# Nanobody design against a bacterial acylphosphatase

Target, a bacterial acylphosphatase: MQDGPRTSLQARIQGRVQGVGFRFFVLREARGLGLTGTVANRPDGSVEVKAAGGREALEELLGRLRRGPTLSRVDHVEVQWDIPLPDMSEFTIEF

Starting nanobody, numbered sequentially along the chain: QVQLVESGGGLVQAGGSLRLSCAASGSTFSFFVSGWYRQAPGKQRDFLAVIIFDGSTSYADSVKGRFTISRDNAKNTAYLQMNSLKVEDTAVYYCAAGDEDSDEMNYWGQGTQVTVSS

A model of the two together, with the target as the first chain:
């Protein structure tokens, strides 16, 4: 059930965020919020999240991304809203 | 030392099915995360499917609806059921696994060849 208009975002999370279970954390949080999209590690050491769904759910996801899982240290989260994304039926992890 | 061994590959006609197995050696090893990848000649290794510790799964779009990942923790074995195979599915298939402390695949098998003929 969607709350509010559907939209999208792309987030890039910087810090000690790779190799600490960050992608598993994002997958669980995004799916629990009913969002679709992907999460991937990037070669520059960041984690990239592309997510679509209700605005309130996306804002909640961002708050969770800024905390991260216990073993991480999140230094910065860069966010772009309203990014064109392909239609996706679920949230997936990229290895 | 953990070793992953794939089996179940071979030659199959287009439209057919195969089930790949990935067995882990070692009495103390458990799959925390398990995945399947493939690599066609001259191409990069492509992600296909992953199953994580809580049983949740993710699939590449190219195989969604045709491939199913599963595991049997009692047997330390992961599986990839491949249905509706296409010639473009021809590749060496690799299983991979990771431990609890990382979301990375730290263990890799040597691969099993899958060849789909028209």
């Amino acid at each position: 059930m969607q709350d509010g208009p559907r939209t999208s975002l792309q987030a890039r999370i910087q810090g000690r965020v790779q190799g600490v279970g960050f992608r598993f954390f994002v997958l669980r949080e995004a799916r629990g919020l009913g969002l679709t999209g992907t999460v991937a590690n990037r070669p520059d050491g960041s984690v990239e999240v592309k997510a679509a769904g209700g605005r309130e759910a996306l804002e909640e996801l961002l708050g969770r991304l800024r905390r991260g899982p216990t073993l991480s240290r999140v230094d910065h989260v860069e966010v772009q809203w309203d990014i064109p994304l392909p239609d996706m039926s679920e949230f997936t992890i990229e290895f | 030392q953990v070793q992953l061994v794939e089996s179940g590959g071979g030659l199959v006609q287009a439209g057919g099915s195969l089930r790949l197995s990935c067995a882990a050696s070692g009495s103390t090893f458990s799959f925390f995360v398990s995945g399947w990848y493939r690599q066609a000649p001259g191409k990069q290794r492509d992600f296909l499917a992953v199953i994580i510790f809580d049983g949740s799964t993710s699939y590449a779009d190219s195989v969604k609806g045709r491939f199913t990942i599963s595991r049997d923790n009692a047997k330390n074995t992961a599986y990839l059921q491949m249905n509706s195979l296409k010639v473009e599915d021809t590749a060496v298939y690799y299983c991979a696994a990771g431990d609890e402390d990382s979301d990375e695949m730290n263990y890799w098998g040597q691969g099993t060849q899958v060849t789909v003929s028209s």

Every structure here, and every gain, loss or tie in binding, is a computational estimate rather than a measurement.

Round 1. Asp103Ser makes predicted binding weaker. In the starting design, CDR3 residue Asp103 lies against the target's Gly21, Arg23 and Phe24, hydrogen-bonds to the backbone of Phe22 and Arg23, and forms a salt bridge with Arg23. Serine is shorter and uncharged, and the variant cannot be placed reliably on the target, suggesting that the carboxylate is an anchor.

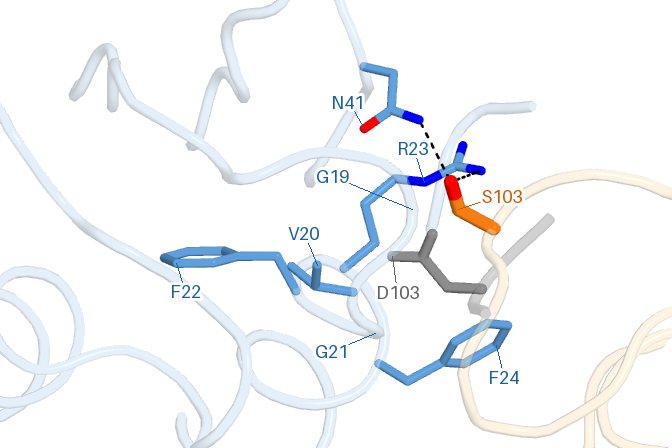
Asp103Ser beside target residues Gly21 to Phe24, with the old side chain gray, the new one orange and the target's residues blue. These views use one predicted model apiece and draw its polar contacts as dashes; the text follows the consensus of the predictions, so the two can differ.

Round 2. Ser56Asp gives a poorer predicted binder. Ser56, in CDR2, only grazes the target's Arg31. An acid might seem a natural partner for that arginine, but the model finds no dependable binding mode, so there are no new contacts to explain the loss.

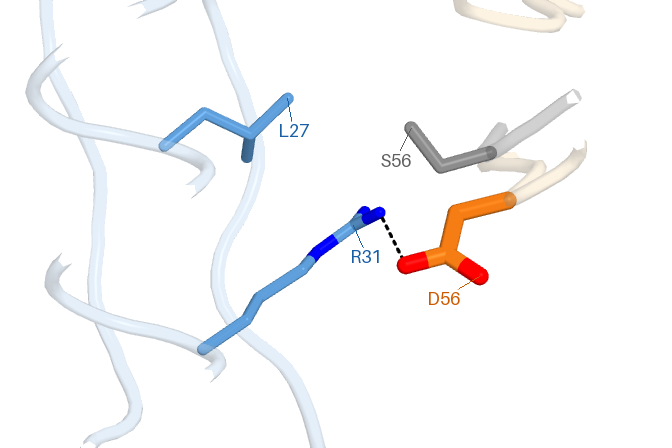
Ser56Asp with the target's Leu27 and Arg31.

Round 3. Phe32Leu/Asp103Gly underperforms in silico. The pair removes the CDR1 ring that rests on the target's Phe24 and the carboxylate that engages Arg23, leaving the complex uncertain. Losing Asp103 may be enough, given round 1, but the two effects are not separated.

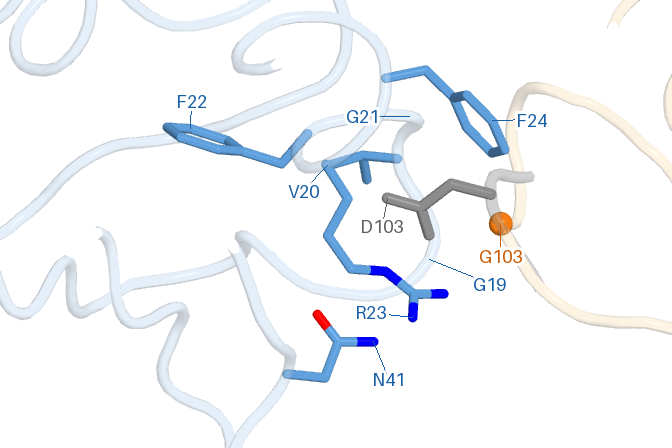
Asp103Gly near target residues Gly19 to Phe24.

Round 4. Phe32Lys/Asp54Phe/Asp103Asn is inferior by the score. The binder's Asp54 has no consistent target contact to lose, whereas Phe32 meets the target's Phe24. Asparagine keeps roughly the shape of Asp103 without its charge. No reliable complex emerges, and the loss cannot be assigned to one substitution.

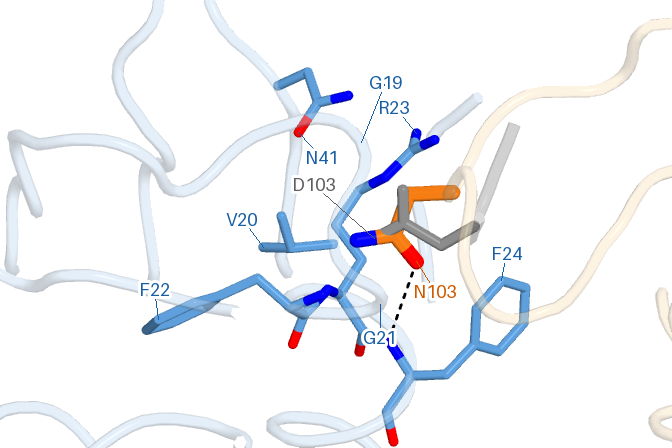
Asp103Asn near the target's Gly21, Phe22, Arg23 and Phe24.

Round 5. Ser58Tyr leaves predicted binding about the same. Both side chains at this CDR2 position touch Thr92 on a target strand. The larger ring seems to fit without finding another partner, and the starting sequence remains the working design.

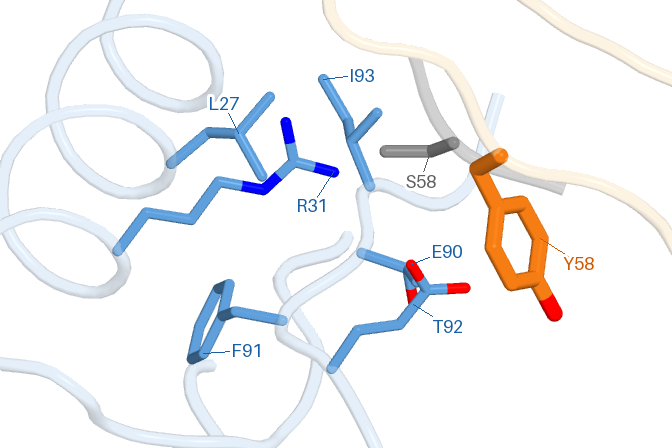
Ser58Tyr with target residues Glu90 to Ile93.

Round 6. With Ser56Glu, predicted binding is weaker. Serine's slight contact with the target's Arg31 gives way to an uncertain complex, as with aspartate. Both acids fare poorly despite their different reach, so a nearby arginine does not guarantee a useful salt bridge.

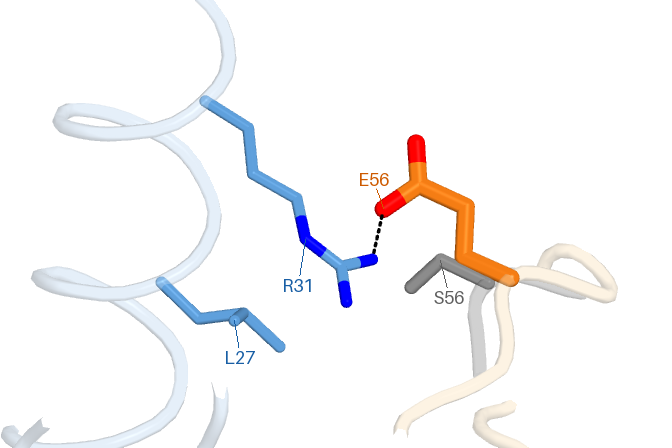
Ser56Glu with the target's Leu27 and Arg31.

Round 7. Ile52Leu/Ser102Thr is a better predicted binder and becomes the working design. In CDR2, Ile52 only brushes the target's Leu27, while Leu52 settles against Phe24. Thr102, like the serine before it, lightly touches the target loop around Gly19 and Gly21. The binder's Ser58 gains a hydrogen bond to the backbone of target Ile93, while its Phe32 and Phe53 lose their contacts with Phe24 and Arg28, respectively. The gain may reflect this wider resettling as much as either side chain.

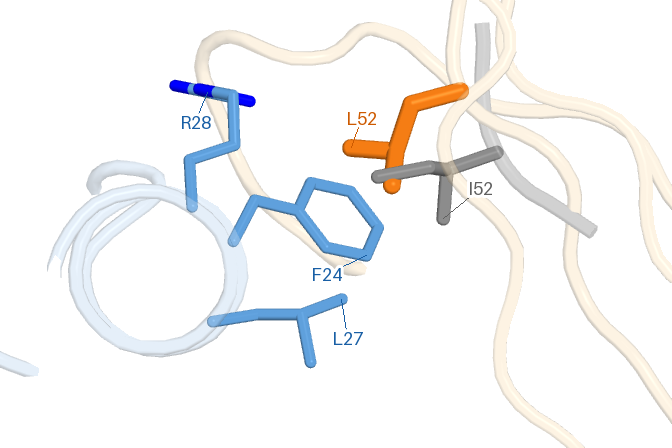
Ile52Leu with the target's Phe24, Leu27 and Arg28.

Round 8. Ser56Leu makes predicted binding much stronger and is carried forward. Ser56 has no stable target contact in the working design, but leucine lies across Leu27, Arg28 and Arg31 on the target helix. The binder's Asp54 also gains a salt bridge with Arg28. Arginine has a hydrocarbon stem beneath its charged tip, so these residues probably offer a nonpolar patch, which could explain why leucine helps where the acids do not.

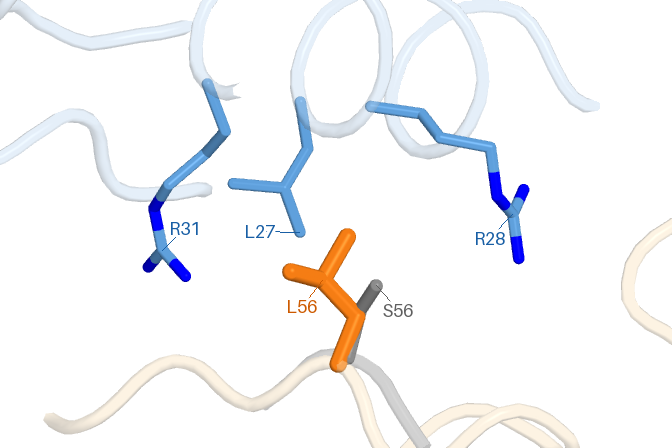
Ser56Leu with the target's Leu27, Arg28 and Arg31.

Round 9. Phe53Thr/Thr57Ala/Glu100Asp outperforms the working design in silico and replaces it. Phe53 no longer has a steady partner, whereas Thr53 hydrogen-bonds to the target's Arg28. Ala57 retains the hydrogen bond to target Arg31, which uses the binder's backbone, and Asp100 in CDR3 retains the salt bridge to Arg28. The new threonine bond is a plausible source of the gain, though it is not tested alone.

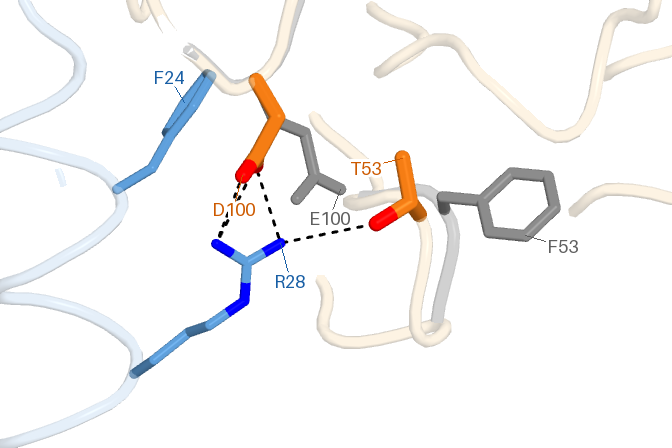
Glu100Asp and Phe53Thr with the target's Phe24 and Arg28.

Round 10. Leu56Met/Thr102Tyr is a poorer predicted binder. Methionine covers the same target residues as leucine: Leu27, Arg28 and Arg31. Tyr102 trades threonine's light contact with the target's Gly19 to Gly21 for contact with Leu71, and the binder's Asp103 adds a hydrogen bond to the Gly19 backbone. These contacts do not explain the decline.

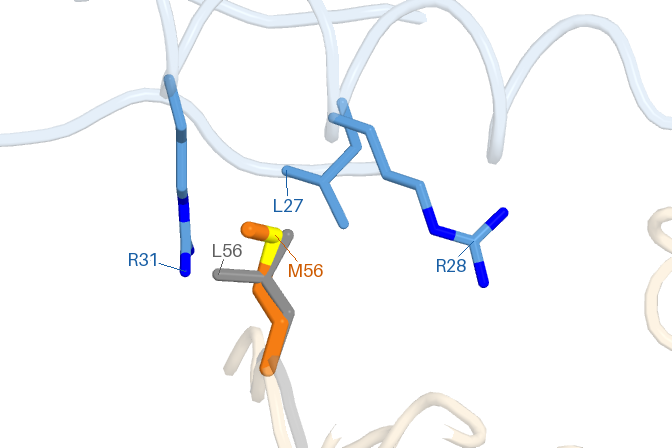
Leu56Met with the target's Leu27, Arg28 and Arg31.

Round 11. Under Ser58Gln/Asp100Asn/Met105Ile, predicted binding is much weaker. Gln58 keeps the hydrogen bond to the target's Ile93 backbone but shifts from Leu27 toward Thr92 and Ile93. Asn100 loses the salt bridge with target Arg28, and Ile105 loses methionine's faint contact with Phe95. The binder's Leu56 also leaves Arg28. The loosened hold on that arginine is a likely contributor, though all three substitutions may matter.

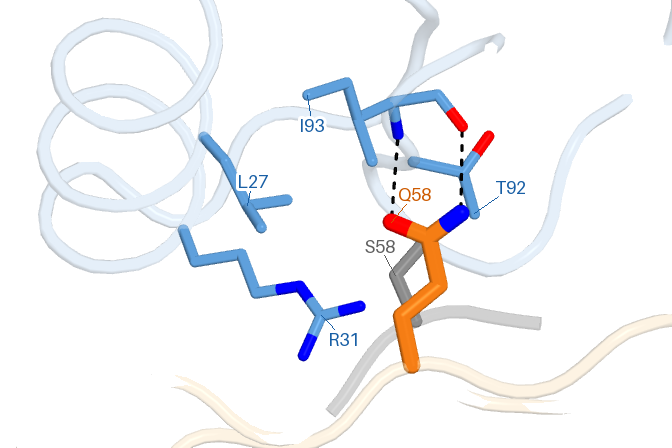
Ser58Gln with the target's Leu27, Arg31, Thr92 and Ile93.

Round 12. Val33Pro/Leu56Ile/Asp100Glu is about level by the score and is not adopted. Pro33 still meets the target's Phe24, and Glu100 preserves the salt bridge with Arg28. Ile56 covers target Leu27 and Arg28 but misses Arg31, while the binder's Leu52, Asp54 and Thr102 add contacts with Leu27, Arg28 and Gly19, respectively. With the main chemistry conserved, small gains and losses may cancel.

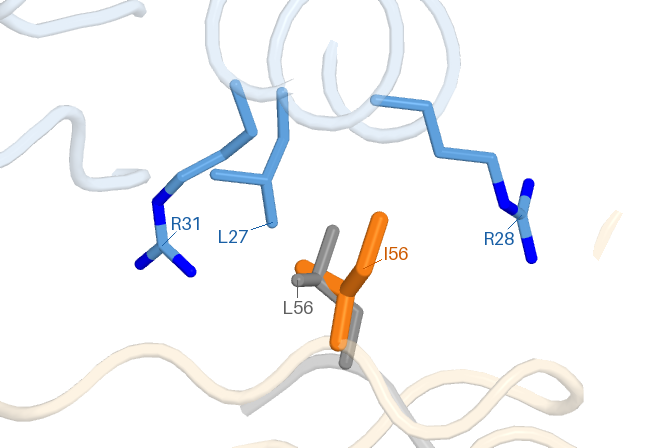
Leu56Ile with the target's Leu27, Arg28 and Arg31.

Round 13. Phe32Tyr/Val33Ala/Met105Leu is superior by the score and becomes the working design. Neither residue at position 32 touches the target consistently. Ala33 keeps valine's contact with target Phe24, and Leu105 sits against Phe95, which methionine only skims. The binder's Leu52 also reaches Leu27, and its Asp100 reaches Phe24. A closer fit around the target's two aromatic rings may account for the gain, but no substitution is isolated.

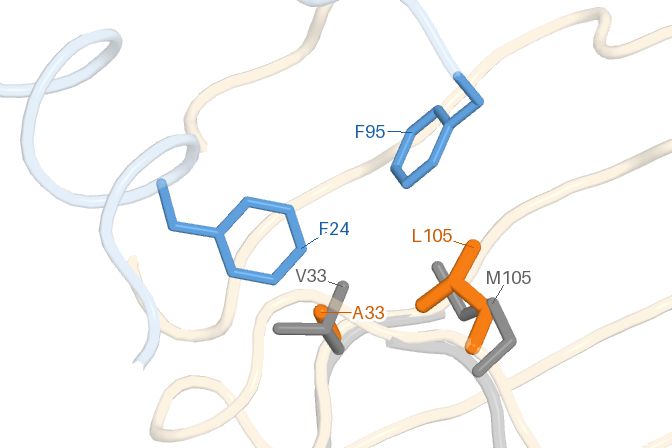
Val33Ala and Met105Leu with the target's Phe24 and Phe95.

Round 14. Ala33Val/Leu56Asn/Asp103Pro underperforms by a wide margin in silico. Valine returns to a position facing the target's Phe24, polar asparagine replaces the leucine on the target helix, and proline removes the acid at Arg23. The binder can no longer be placed with confidence, plausibly because two major contact sites are disturbed together.

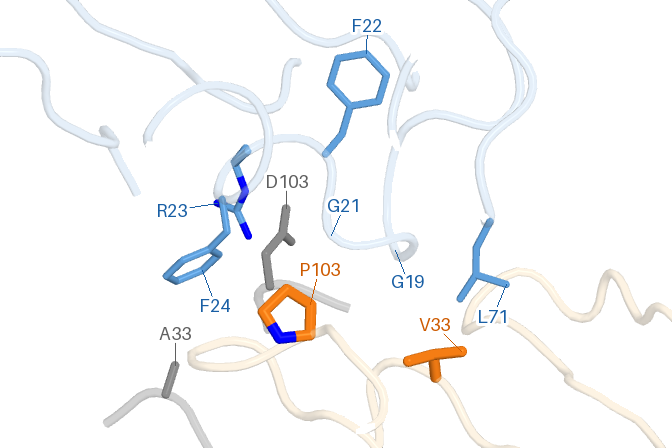
Asp103Pro and Ala33Val near target residues Gly21 to Phe24.

Round 15. Asp103Pro alone gives a much poorer predicted binder. Proline touches the target's Phe24, but the salt bridge with Arg23 and all the hydrogen bonds at this position disappear. It has neither a carboxylate nor a backbone NH, and nonpolar contact appears to be no replacement. This substitution could explain much of the loss in round 14.

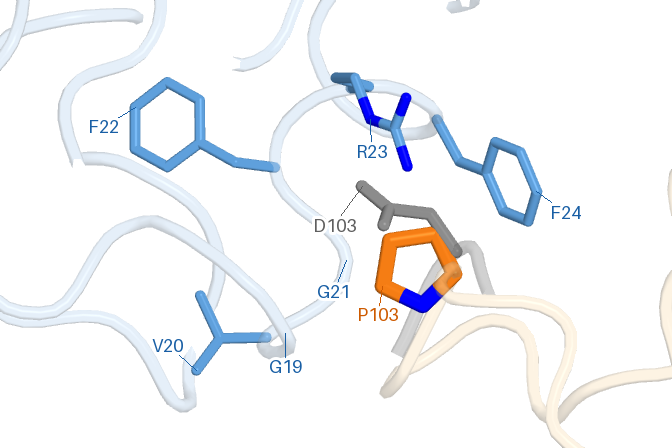
Asp103Pro beside target residues Gly19 to Phe24.

Round 16. Predicted binding is weaker with Asp100Val/Thr102Ile. Val100 keeps contact with the target's Phe24 but cannot form the salt bridge to Arg28. The binder's Thr53 also loses its hydrogen bond to Arg28, and Leu52 leaves Leu27 and Arg28. Ile102 meets target Gly19, and the binder's Glu104 and Ser58 gain a salt bridge with Arg23 and a contact with Leu27, respectively. These additions apparently fail to offset the losses around Arg28.

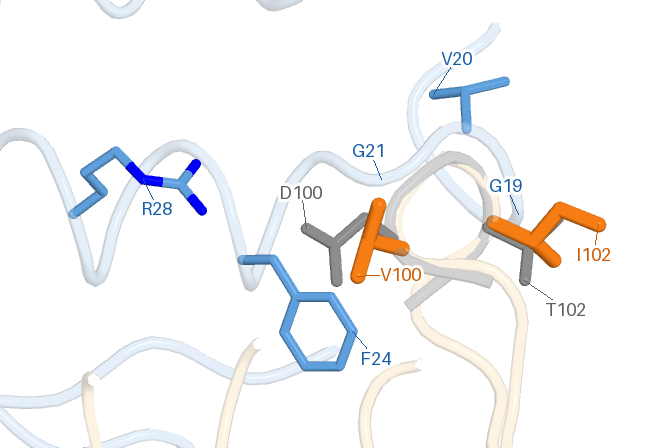
Asp100Val and Thr102Ile with the target's Gly19 to Gly21, Phe24 and Arg28.

Round 17. Asp103Thr/Glu104Asp is far inferior by the score. Thr103 still hydrogen-bonds to the target's Arg23, but lacks the salt bridge and aspartate's bonds to the Phe22 and Arg23 backbone. Position 104 remains at the fringe, near target Gly19 and Arg23. The binder's Ser58 gains contact with Leu27, while its Leu52 leaves Leu27 and Asp100 leaves Phe24. The likeliest reading is that a hydroxyl cannot do the carboxylate's work at 103.

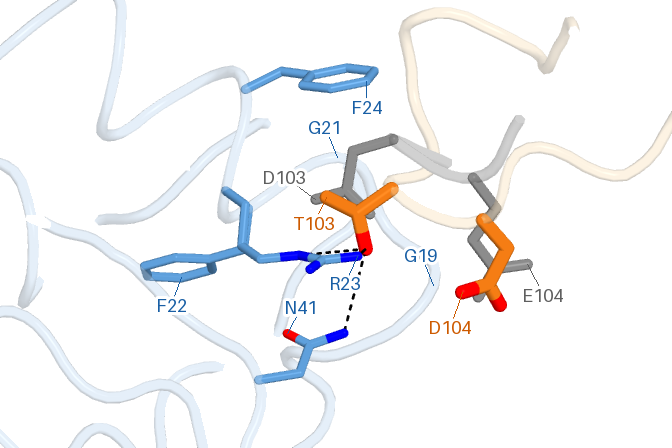
Asp103Thr and Glu104Asp with the target's Gly19 and Gly21 to Phe24.

Round 18. Asp103Trp makes predicted binding much weaker. A bulky, neutral ring replaces the small acid bonded to the target's Phe22 and Arg23, and no trustworthy complex results. Crowding may add to the loss of polar bonds, although smaller replacements also do poorly.

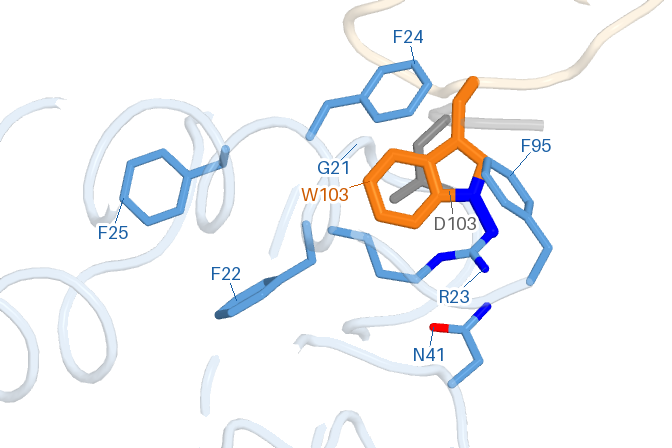
Asp103Trp near the target's Gly21 to Phe25 and Phe95.

Round 19. Ala57Lys/Thr102Tyr underperforms in silico. Lys57 keeps the backbone hydrogen bond to the target's Arg31, and Tyr102 again reaches Leu71. Three other binder contacts vanish: Asp101 with Leu71, Leu52 with Leu27, and Leu105 with Phe95. Tyrosine may displace Asp101 and unsettle CDR3, but both of its appearances involve a second substitution, and here lysine also brings positive charge near Arg31.

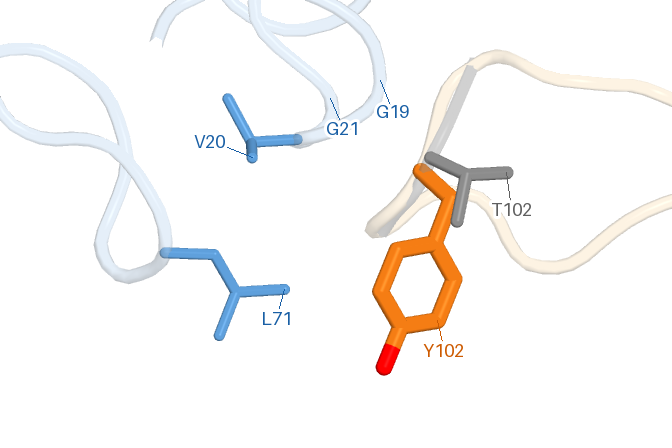
Thr102Tyr with the target's Gly19, Val20, Gly21 and Leu71.

The best design overall is that of round 13, a much better predicted binder than the start, with a confidently modelled interface. It carries Phe32Tyr/Val33Ala/Ile52Leu/Phe53Thr/Ser56Leu/Thr57Ala/Glu100Asp/Ser102Thr/Met105Leu.

Final nanobody: QVQLVESGGGLVQAGGSLRLSCAASGSTFSFYASGWYRQAPGKQRDFLAVILTDGLASYADSVKGRFTISRDNAKNTAYLQMNSLKVEDTAVYYCAAGDDDTDELNYWGQGTQVTVSS

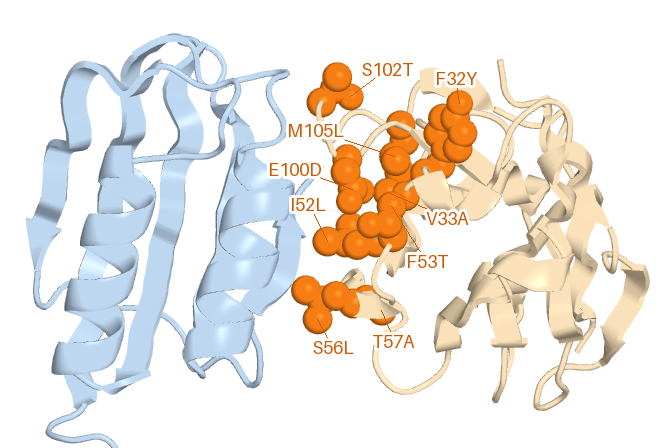
The final complex, with the target pale blue, the binder pale orange and side chains that differ from the start shown as orange spheres.

Against this target, the predictions favor acids at specific sites with nonpolar side chains between them. The clearest requirement is binder Asp103, which pairs with the target's Arg23 and bonds to the backbone at the start of its helix. Target Arg28 is best served by an acid at binder position 100, either aspartate or glutamate, supported by Asp54 and the hydroxyl of Thr53.

At binder position 56 the predictions favor leucine, lying across the target's Leu27, Arg28 and Arg31; isoleucine appears tolerable in combination. The target's Phe24 and Phe95 are covered by the binder's nonpolar Ala33, Val50, Leu52, Leu105 and framework Phe47. Hydrogen bonds involving backbone atoms join binder Ala57, Ser58 and Asp101 to target Arg31, Ile93 and Gly21, respectively. Framework Lys64 pairs with target Glu90, though its contribution is untested.

The predictions disfavor every tested replacement of the binder's Asp103, and acids at position 56. Less firmly, because these changes occur only alongside others, they argue against a neutral residue at 100 and tyrosine at 102.